Substitutions in a minibinder against a Parcubacteria IS200-like transposase

The starting design is a 68-residue, three-helix minibinder that lays its second helix across the target, a transposase IS200-like domain-containing protein from the Parcubacteria group.

Target sequence: MPRTKPEKGKIYHIFNRGVEKRNIFISEGDRWRFLQGMYLFNNEDSTTNLLYRLEQRKGKMHFGILRDYMQREGVKRKPLVRIMADCLKHNHFHFSIEETQENGISRFMQKLGIGYTKYFNKKYERVGPLFQGKFKLVEIQSDAQLMYLIAYINAINPGQELEPELKSVAQDPEQILEFIQHYPWSTHLEYLGKRDSIIIDKGVAGELFGTPIAYRKFVEDIVKGKKSFGLSKKDFLE

Starting design: MKSKKEKFKELKELLKKLLSKKDLTEEVLFEVFRLFLDLALDFDDDDDEEFYEIQDLLQKFMKKFEKK

Here is the predicted structure of the unmutated complex.
């Protein structure tokens, strides 16, 4: 079964879920541990000892604390990939990632997966795999595809917490739009310009939207049905 | 509730139908991509052949759309 090797300069949709659809994030701390791994493991050099020290910190974690900690420790980052967007759901995650160096995605995902699985299994007294096989990887082949992927990761996927069948147009758009502004585990706030993550590099996606206002309108148009013009499954399948 | 196999079959049939159509719009692109994302987490290692088949059809669809 051939798996296409990522190519430098290409952008990929990357995703995986827990074995048997199990939750992979149980507490807020688990999500922060995963985010810390996304930052520290996105590096050519090992940062495992720094991550262990971060795990010992008391109090709530946020990007400001993580940024200050990395500066104080003198961390010199050599990123493996450009992480353009992410969403952490209860039992799965989605990323948009650009391959910026040879084997960057493979090395990053291996470090992240192994590190988080060891953390999770130790914490919850488990053995065996946490994730359902290898992560899945789909090449993004156009600007439109990338913009929609970012909207899915940032808005639609989080919105499924309120409307599990949400595909694009919401039943209650204002409720969805309000909810996703308060969902901490997607990169919606970074694209709105309301949070500054040290993990995210928007890359070409930021250029495509141009401004936070334009990004917000793009998401609102999808959720309100102004972008998706009512094509139904019946229209295509019959 | 539709099974994983039924969802895969429906997406494959949809993509094949769309590959035969002459006049496609950006809205069709968004709908197809969204349907793929709805199924994305249902693929596992045992579904590798189905995953690559659907990915190949999606790639052909994207090429056809951009040639309009």
């Amino acid at each position: 079964m051939p798996r296409t090797k990522p190519e430098k300069g290409k952008i990929y949709h990357i995703f995986n879920r827990g074995v048997e659809k199990r939750n992979i994030f149980i507490s807020e701390g688990d999500r922060w541990r995963f985010l810390q791994g996304m930052y520290l493991f996105n590096n050519e050099d090992s940062t495992t000892n720094l991550l262990y020290r971060l795990e010992q910190r008391k109090g709530k974690m946020h990007f400001g604390i993580l940024r200050d900690y990395m500066q104080r420790e003198g961390v010199k980052r050599k990123p493996l990939v450009r992480i353009m967007a992410d969403c952490l759901k209860h039992n799965h995650f989605h990323f948009s990632i650009e391959e910026t160096q040879e084997n960057g995605i493979s090395r990053f995902m291996q470090k992240l997966g192994i590190g988080y699985t060891k953390y999770f299994n130790k914490k919850y007294e488990r053995v065996g795999p946490l994730f359902q096989g290898k992560f899945k990887l789909v090449e993004i082949q156009s600007d439109a595809q990338l913009m929609y992927l970012i909207a899915y990761i940032n808005a639609i996927n989080p919105g499924q917490e309120l409307e599990p069948e949400l595909k694009s147009v919401a039943q209650d758009p204002e409720q969805i739009l309000e909810f996703i502004q308060h969902y901490p585990w997607s990169t919606h706030l970074e694209y709105l310009g309301k949070r500054d993550s040290i993990i995210i590099d928007k890359g070409v996606a930021g250029e495509l939207f141009g401004t936070p206002i334009a990004y917000r309108k793009f998401v609102e148009d999808i959720v309100k049905g102004k972008k998706s013009f009512g094509l139904s499954k019946k229209d295509f399948l019959e | 509730m539709k099974s994983k196999k039924e969802k895969f079959k429906e997406l494959k049939e949809l993509l094949k139908k769309l590959l035969s159509k002459k006049d496609l719009t950006e809205e069709v692109l968004f709908e197809v991509f969204r349907l793929f994302l709805d199924l994305a987490l249902d693929f596992d290692d045992d579904d590798d052949e189905e995953f690559y088949e659907i990915q190949d059809l999606l790639q052909k669809f994207m090429k056809k759309f951009e040639k309009k």

On binder helix 2, F30, F33 and L37 cover the target helix bearing Y148 and Y152, while F36, A40 and L41 face the target's strands. Binder D38 forms a salt bridge with target K167. Helix 1 meets target F236 and L237, and helix 3 reaches the target's N-terminus, K136 and Q145. All complexes here are computed models, so structures and binding outcomes alike are predictions, not measurements.

1. What do L41M in helix 2 and D44E in the following loop do together? Result: Predicted binding is essentially unchanged, and the starting design stays. Methionine keeps leucine's contacts with target F15, R17 and H92 but loses H94, while glutamate meets target Q132 as aspartate does. The binder shifts, gaining a salt bridge from its D42 to target R17 and losing the contact between its L14 and target F236. These changes may cancel out.

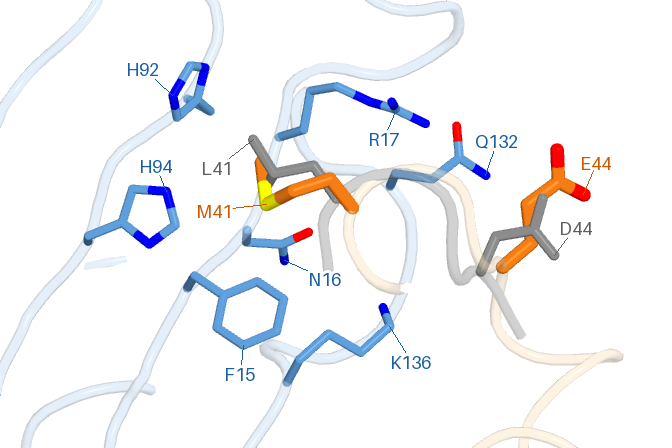
L41M and D44E near target F15, R17, H92 and Q132, with old side chains gray, new ones orange and target residues blue. Dashes in these pictures mark polar contacts in a single prediction; the text goes by what most predictions agree on, which may be fewer bonds.

2. How does the design fare with F30I in helix 2 and E49L in helix 3? Result: It comes out far ahead in the prediction, and both substitutions are carried forward. Phenylalanine rests on target Y148, whereas isoleucine also reaches A144 and F229, suggesting a better fit for the smaller, branched side chain. L49 only grazes target M1, where glutamate has no lasting contact. Binder D44 also gains a salt bridge with target R17, and binder D45 a hydrogen bond to the target G133 backbone. Neither substitution is tested alone.

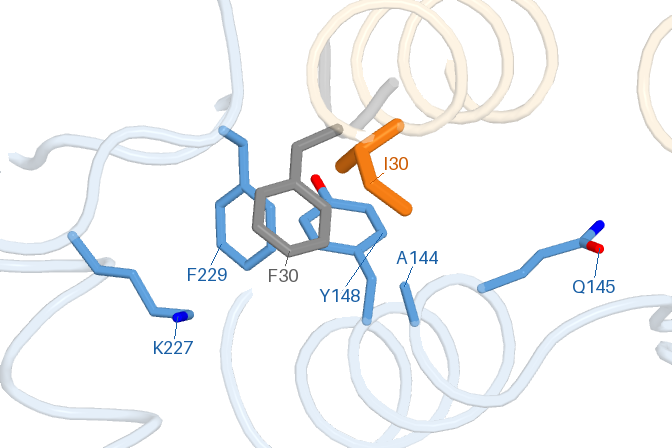
F30I beside target A144, Y148 and F229.

3. What follows from L14Y in helix 1 and D45F in the loop after helix 2? Result: Predicted binding is greatly reduced, so both are dropped. In the best design so far, L14 lies against target F236 and D45 bonds to the target G133 backbone. The variant cannot be placed reliably. Added bulk or the loss of that polar side chain could be responsible.

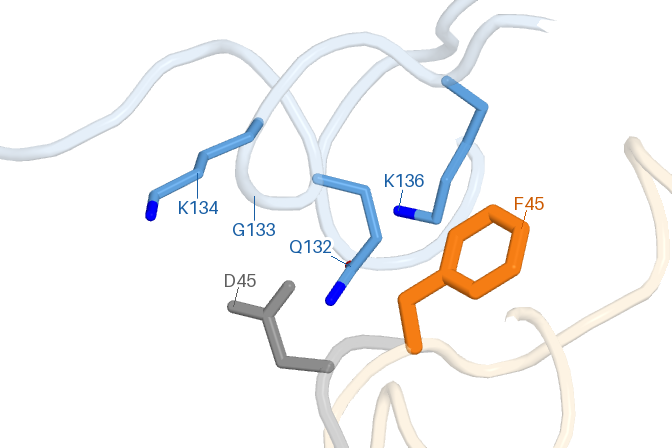
D45F near target Q132, G133 and K134, with the variant laid onto the earlier design's pose.

4. What happens when L41M is paired with E66I, in the binder's tail? Result: The pair is predicted to weaken binding and is not kept. Methionine again loses target H94. Isoleucine settles against target Q141 and S142, where glutamate only brushes Q141. Added contact evidently does not ensure a better prediction, though the cost cannot be assigned to either substitution.

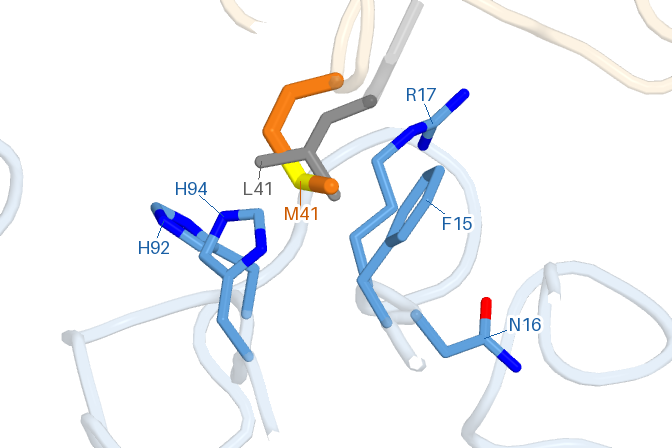
L41M among target F15, R17, H92 and H94.

5. What is the effect of K67N, also in the tail? Result: It is predicted to be roughly neutral, and lysine stays. Lysine's faint contact with target Q141 disappears, as does binder D45's bond to target G133, suggesting that neither matters much here.

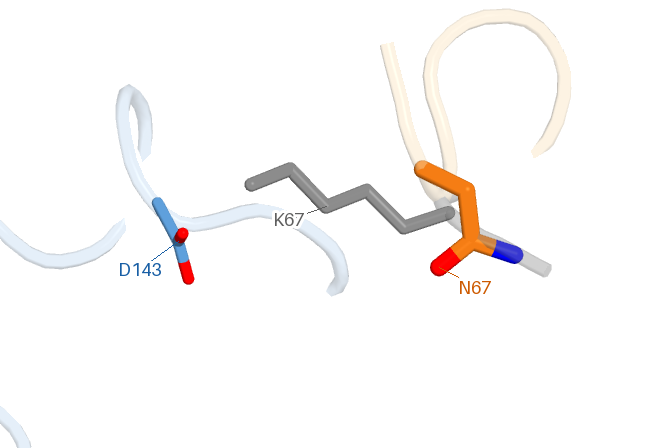
K67N near target D143.

6. How do R34D and A40F, both in helix 2, affect the design? Result: It falls far behind in the prediction, and neither is kept. Beforehand, R34 lies along target Y148 and K167, and A40 against target F15. The variant has no dependable placement. Phenylalanine may crowd F15, or the short, acidic aspartate may fail to replace arginine's reach.

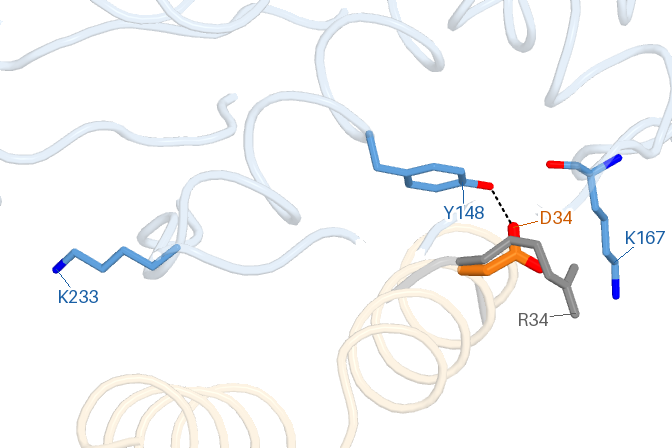
R34D with target Y148, K167 and K233.

7. What does E31Y in helix 2 do? Result: The modelled interface improves, and Y31 joins the best design so far. Glutamate has no persistent partner, but tyrosine lies against target S232, K233 and F236 and hydrogen-bonds to the K233 backbone. Binder R34 also gains bonds to the backbone of target F229 and L231. The ring probably fills unused surface and steadies this stretch of the target.

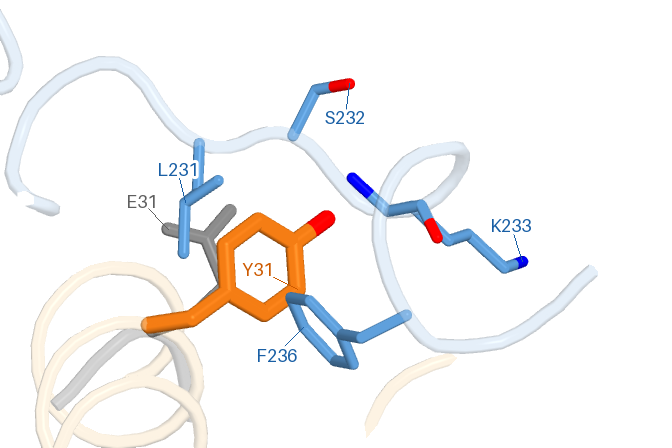
E31Y beside target L231, S232, K233 and F236.

8. What comes of L41V in helix 2 with Q59N in helix 3? Result: Predicted binding is improved, and both are carried forward. Valine keeps target H92 but gives up R17 and H94. Glutamine's bond to the target E139 backbone gives way to one from N59's own backbone to target Q141, and binder F51 gains contact with target V138. Shorter side chains may let the helices seat better, but their separate contributions are unknown.

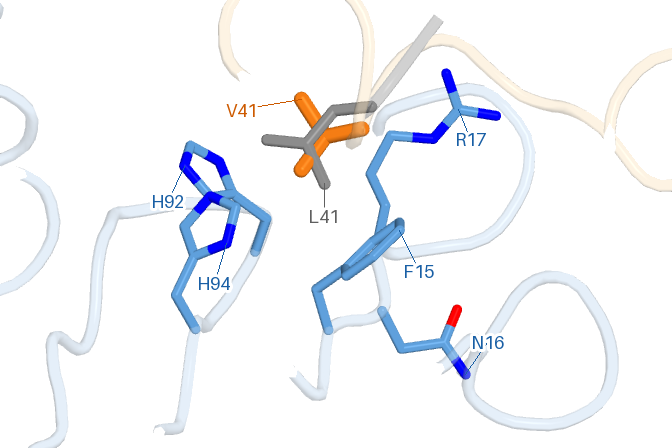
L41V among target F15, R17, H92 and H94.

9. How does L29F in helix 2 compare? Result: It is predicted to be strongly deleterious, so leucine stays. Either side chain touches target Q145, but binder F36 loses target F15 and binder N59 loses its bond to target Q141. The larger ring may push the binder out of alignment.

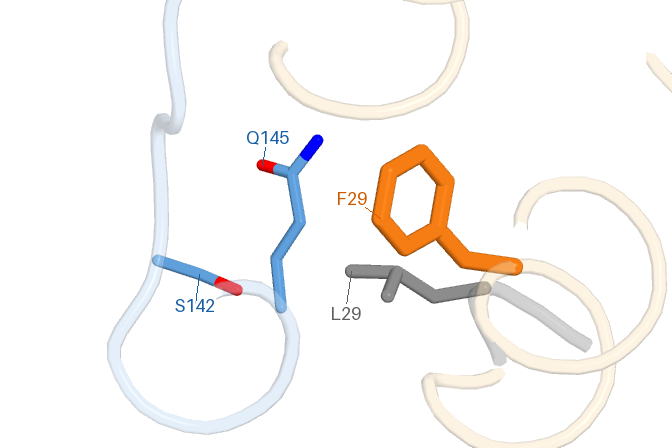
L29F next to target S142 and Q145.

10. What do E27M and L37I do to helix 2's interface? Result: The modelled interface deteriorates sharply, and both are discarded. Methionine keeps glutamate's contact with target S228 but loses L231. Isoleucine adds target H13 to leucine's Y148 and Y152. However, binder F36 and F51 lose target F15, and binder V41 loses target H92, suggesting a poorer fit over the strands.

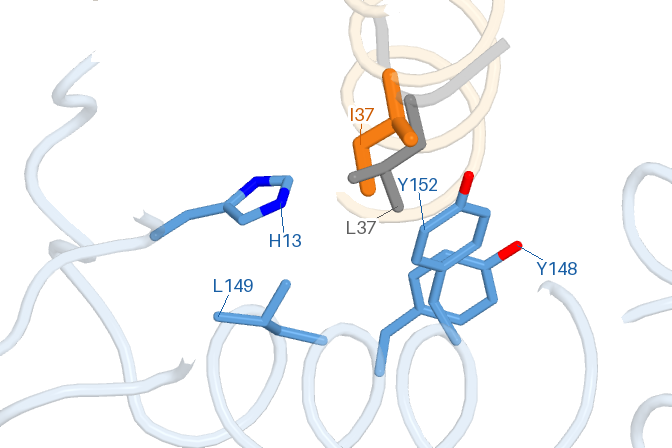
L37I among target H13, Y148, L149 and Y152.

11. What happens with E26F, early in helix 2? Result: Predicted binding is much reduced, and glutamate stays. Both residues meet target A144, but with phenylalanine, binder L29, I30 and F36 lose target Q145, A144 and F15, respectively. The ring may displace its neighbors without finding a new partner of its own.

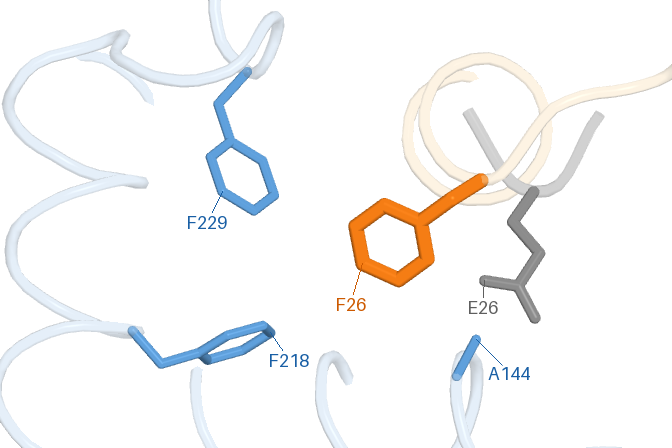
E26F near target A144, F218 and F229.

12. How do D42E in helix 2 and M62W in helix 3 fare? Result: They come out far behind in the prediction and are dropped. Glutamate turns aspartate's marginal contact with target K21 into a salt bridge, and tryptophan retains methionine's contacts with target Q141 and Q145. Yet binder L29 loses target Q145 and binder N59 its bond to target Q141, possibly through crowding.

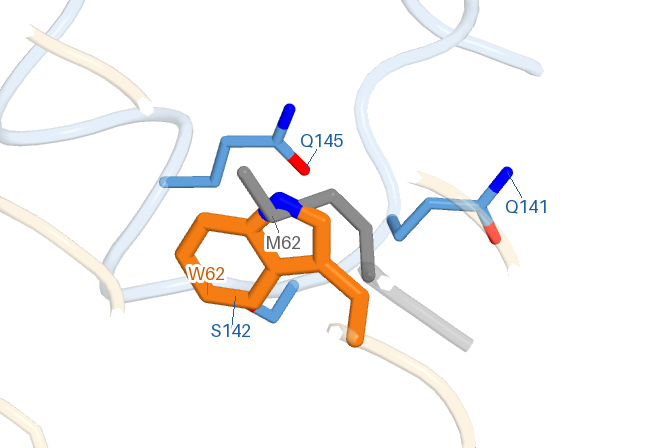
M62W beside target Q141, S142 and Q145.

13. What does M62W do alone? Result: It is predicted to weaken binding greatly, so methionine stays. Tryptophan hydrogen-bonds to target Q141 and touches S142 but leaves Q145, and binder N59's bond is lost again. This substitution is enough to account for the previous step, perhaps because a rigid ring fits less well than flexible methionine.

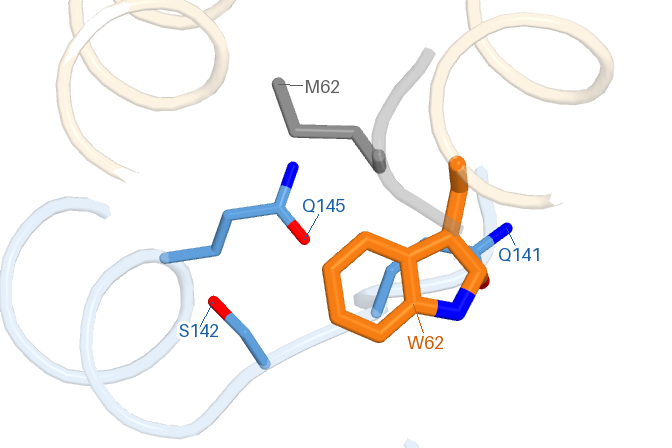
M62W with target Q141, S142 and Q145.

14. What is the effect of F33S, in the middle of helix 2? Result: It is predicted to be highly deleterious and is not adopted. Phenylalanine covers target Q145, Y148 and L149, whereas the serine variant finds no reliable position on the target. A small, polar side chain probably leaves this largely hydrophobic patch unfilled.

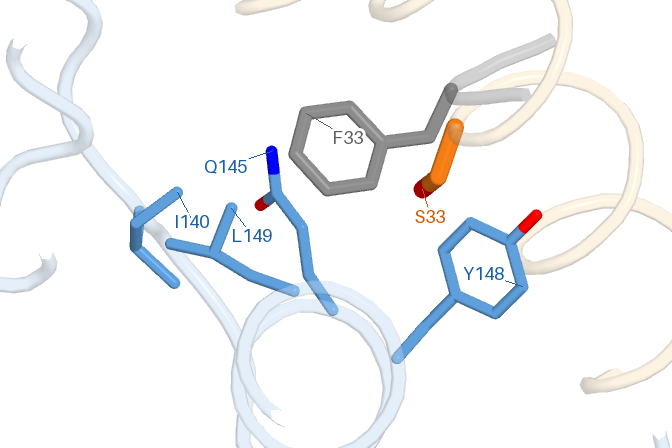
F33S facing target I140, Q145, Y148 and L149.

15. How does L37I fare by itself? Result: Predicted binding is sharply reduced, and leucine stays. Isoleucine keeps target Y152 but trades Y148 for H13. Binder L14 and L29 lose target L237 and Q145, and binder R34 loses its bond to target L231. Branching next to the backbone may disturb how the helix sits, which could also explain step 10.

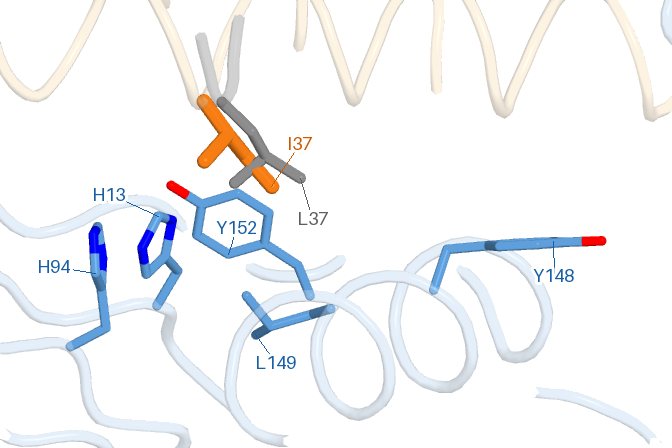
L37I near target H13, H94, Y148 and Y152.

16. What follows from L35M and A40G in helix 2? Result: The modelled interface deteriorates greatly, and neither is kept. Position 35 has no lasting target contact in either form. Glycine lacks the methyl group that alanine sets against target F15, and binder F51 and N59 lose their links to target V138 and Q141. Lost packing and a more flexible helix are plausible causes, although A40G is not tested alone.

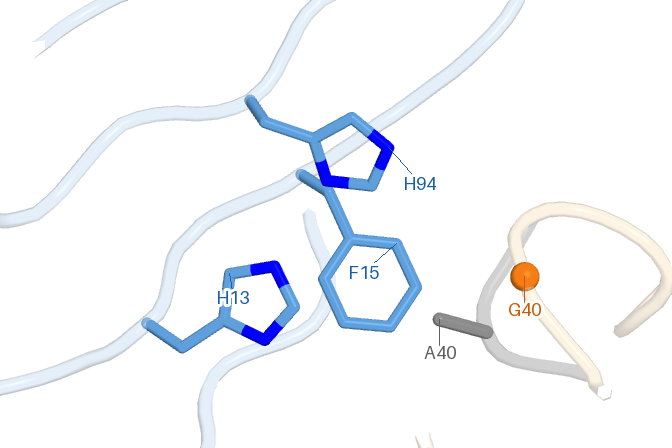
A40G beside target H13, F15 and H94.

17. What does F65M do at the end of helix 3? Result: The variant comes out far behind in the prediction, so phenylalanine stays. Only a glancing contact with target S142 is lost, and the contacts do not explain so large an effect.

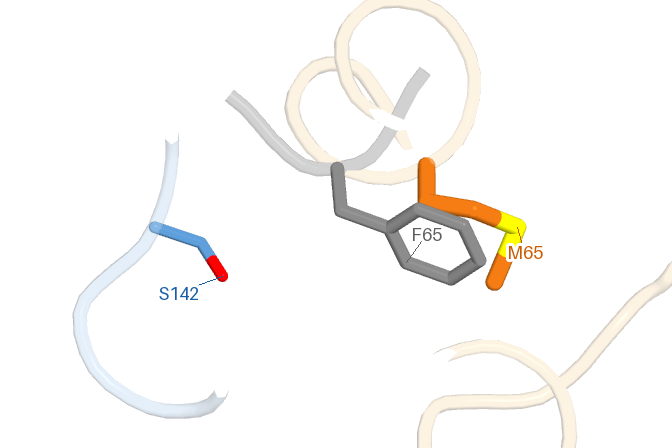
F65M near target S142.

The best design overall comes from step 8 and carries F30I, E31Y, L41V, E49L and Q59N. Its predicted binding is greatly improved over the start, and its interface is modelled with confidence.

Final design: MKSKKEKFKELKELLKKLLSKKDLTEEVLIYVFRLFLDLAVDFDDDDDLEFYEIQDLLNKFMKKFEKK

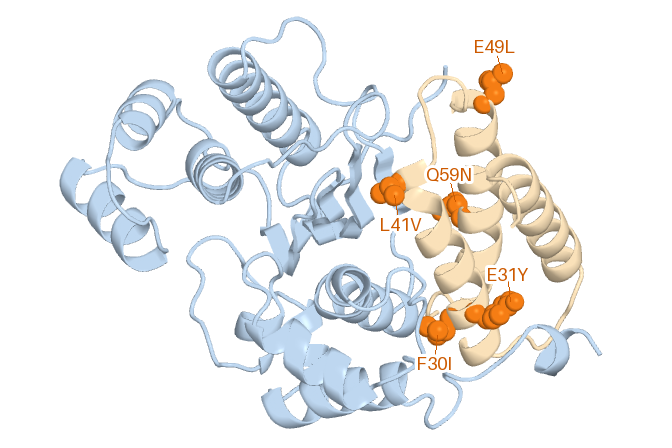
The whole final complex, with the target pale blue, the binder pale orange and side chains that differ from the start as orange spheres.

The predictions favor a binder whose second helix carries the interface. They call for aromatic F33 and leucine at 37 against target Y148 and its neighbors, and tyrosine at 31 against target S232, K233 and F236. Compact hydrophobic residues at binder positions 30 and 41, and alanine at 40 opposite target F15, also appear favored, though that evidence comes from paired substitutions. Around this core, the best model uses binder R34 to bond to the target backbone, binder D38 and D44 to pair with target K167 and R17, and the backbone of binder N59 to hold target Q141.

The predictions disfavor large rings at binder positions 26, 29 and 62, serine at 33, isoleucine at 37 and methionine at 65. Extra bulk appears useful where it reaches unused target surface, as at 31, and costly where it unsettles existing contacts.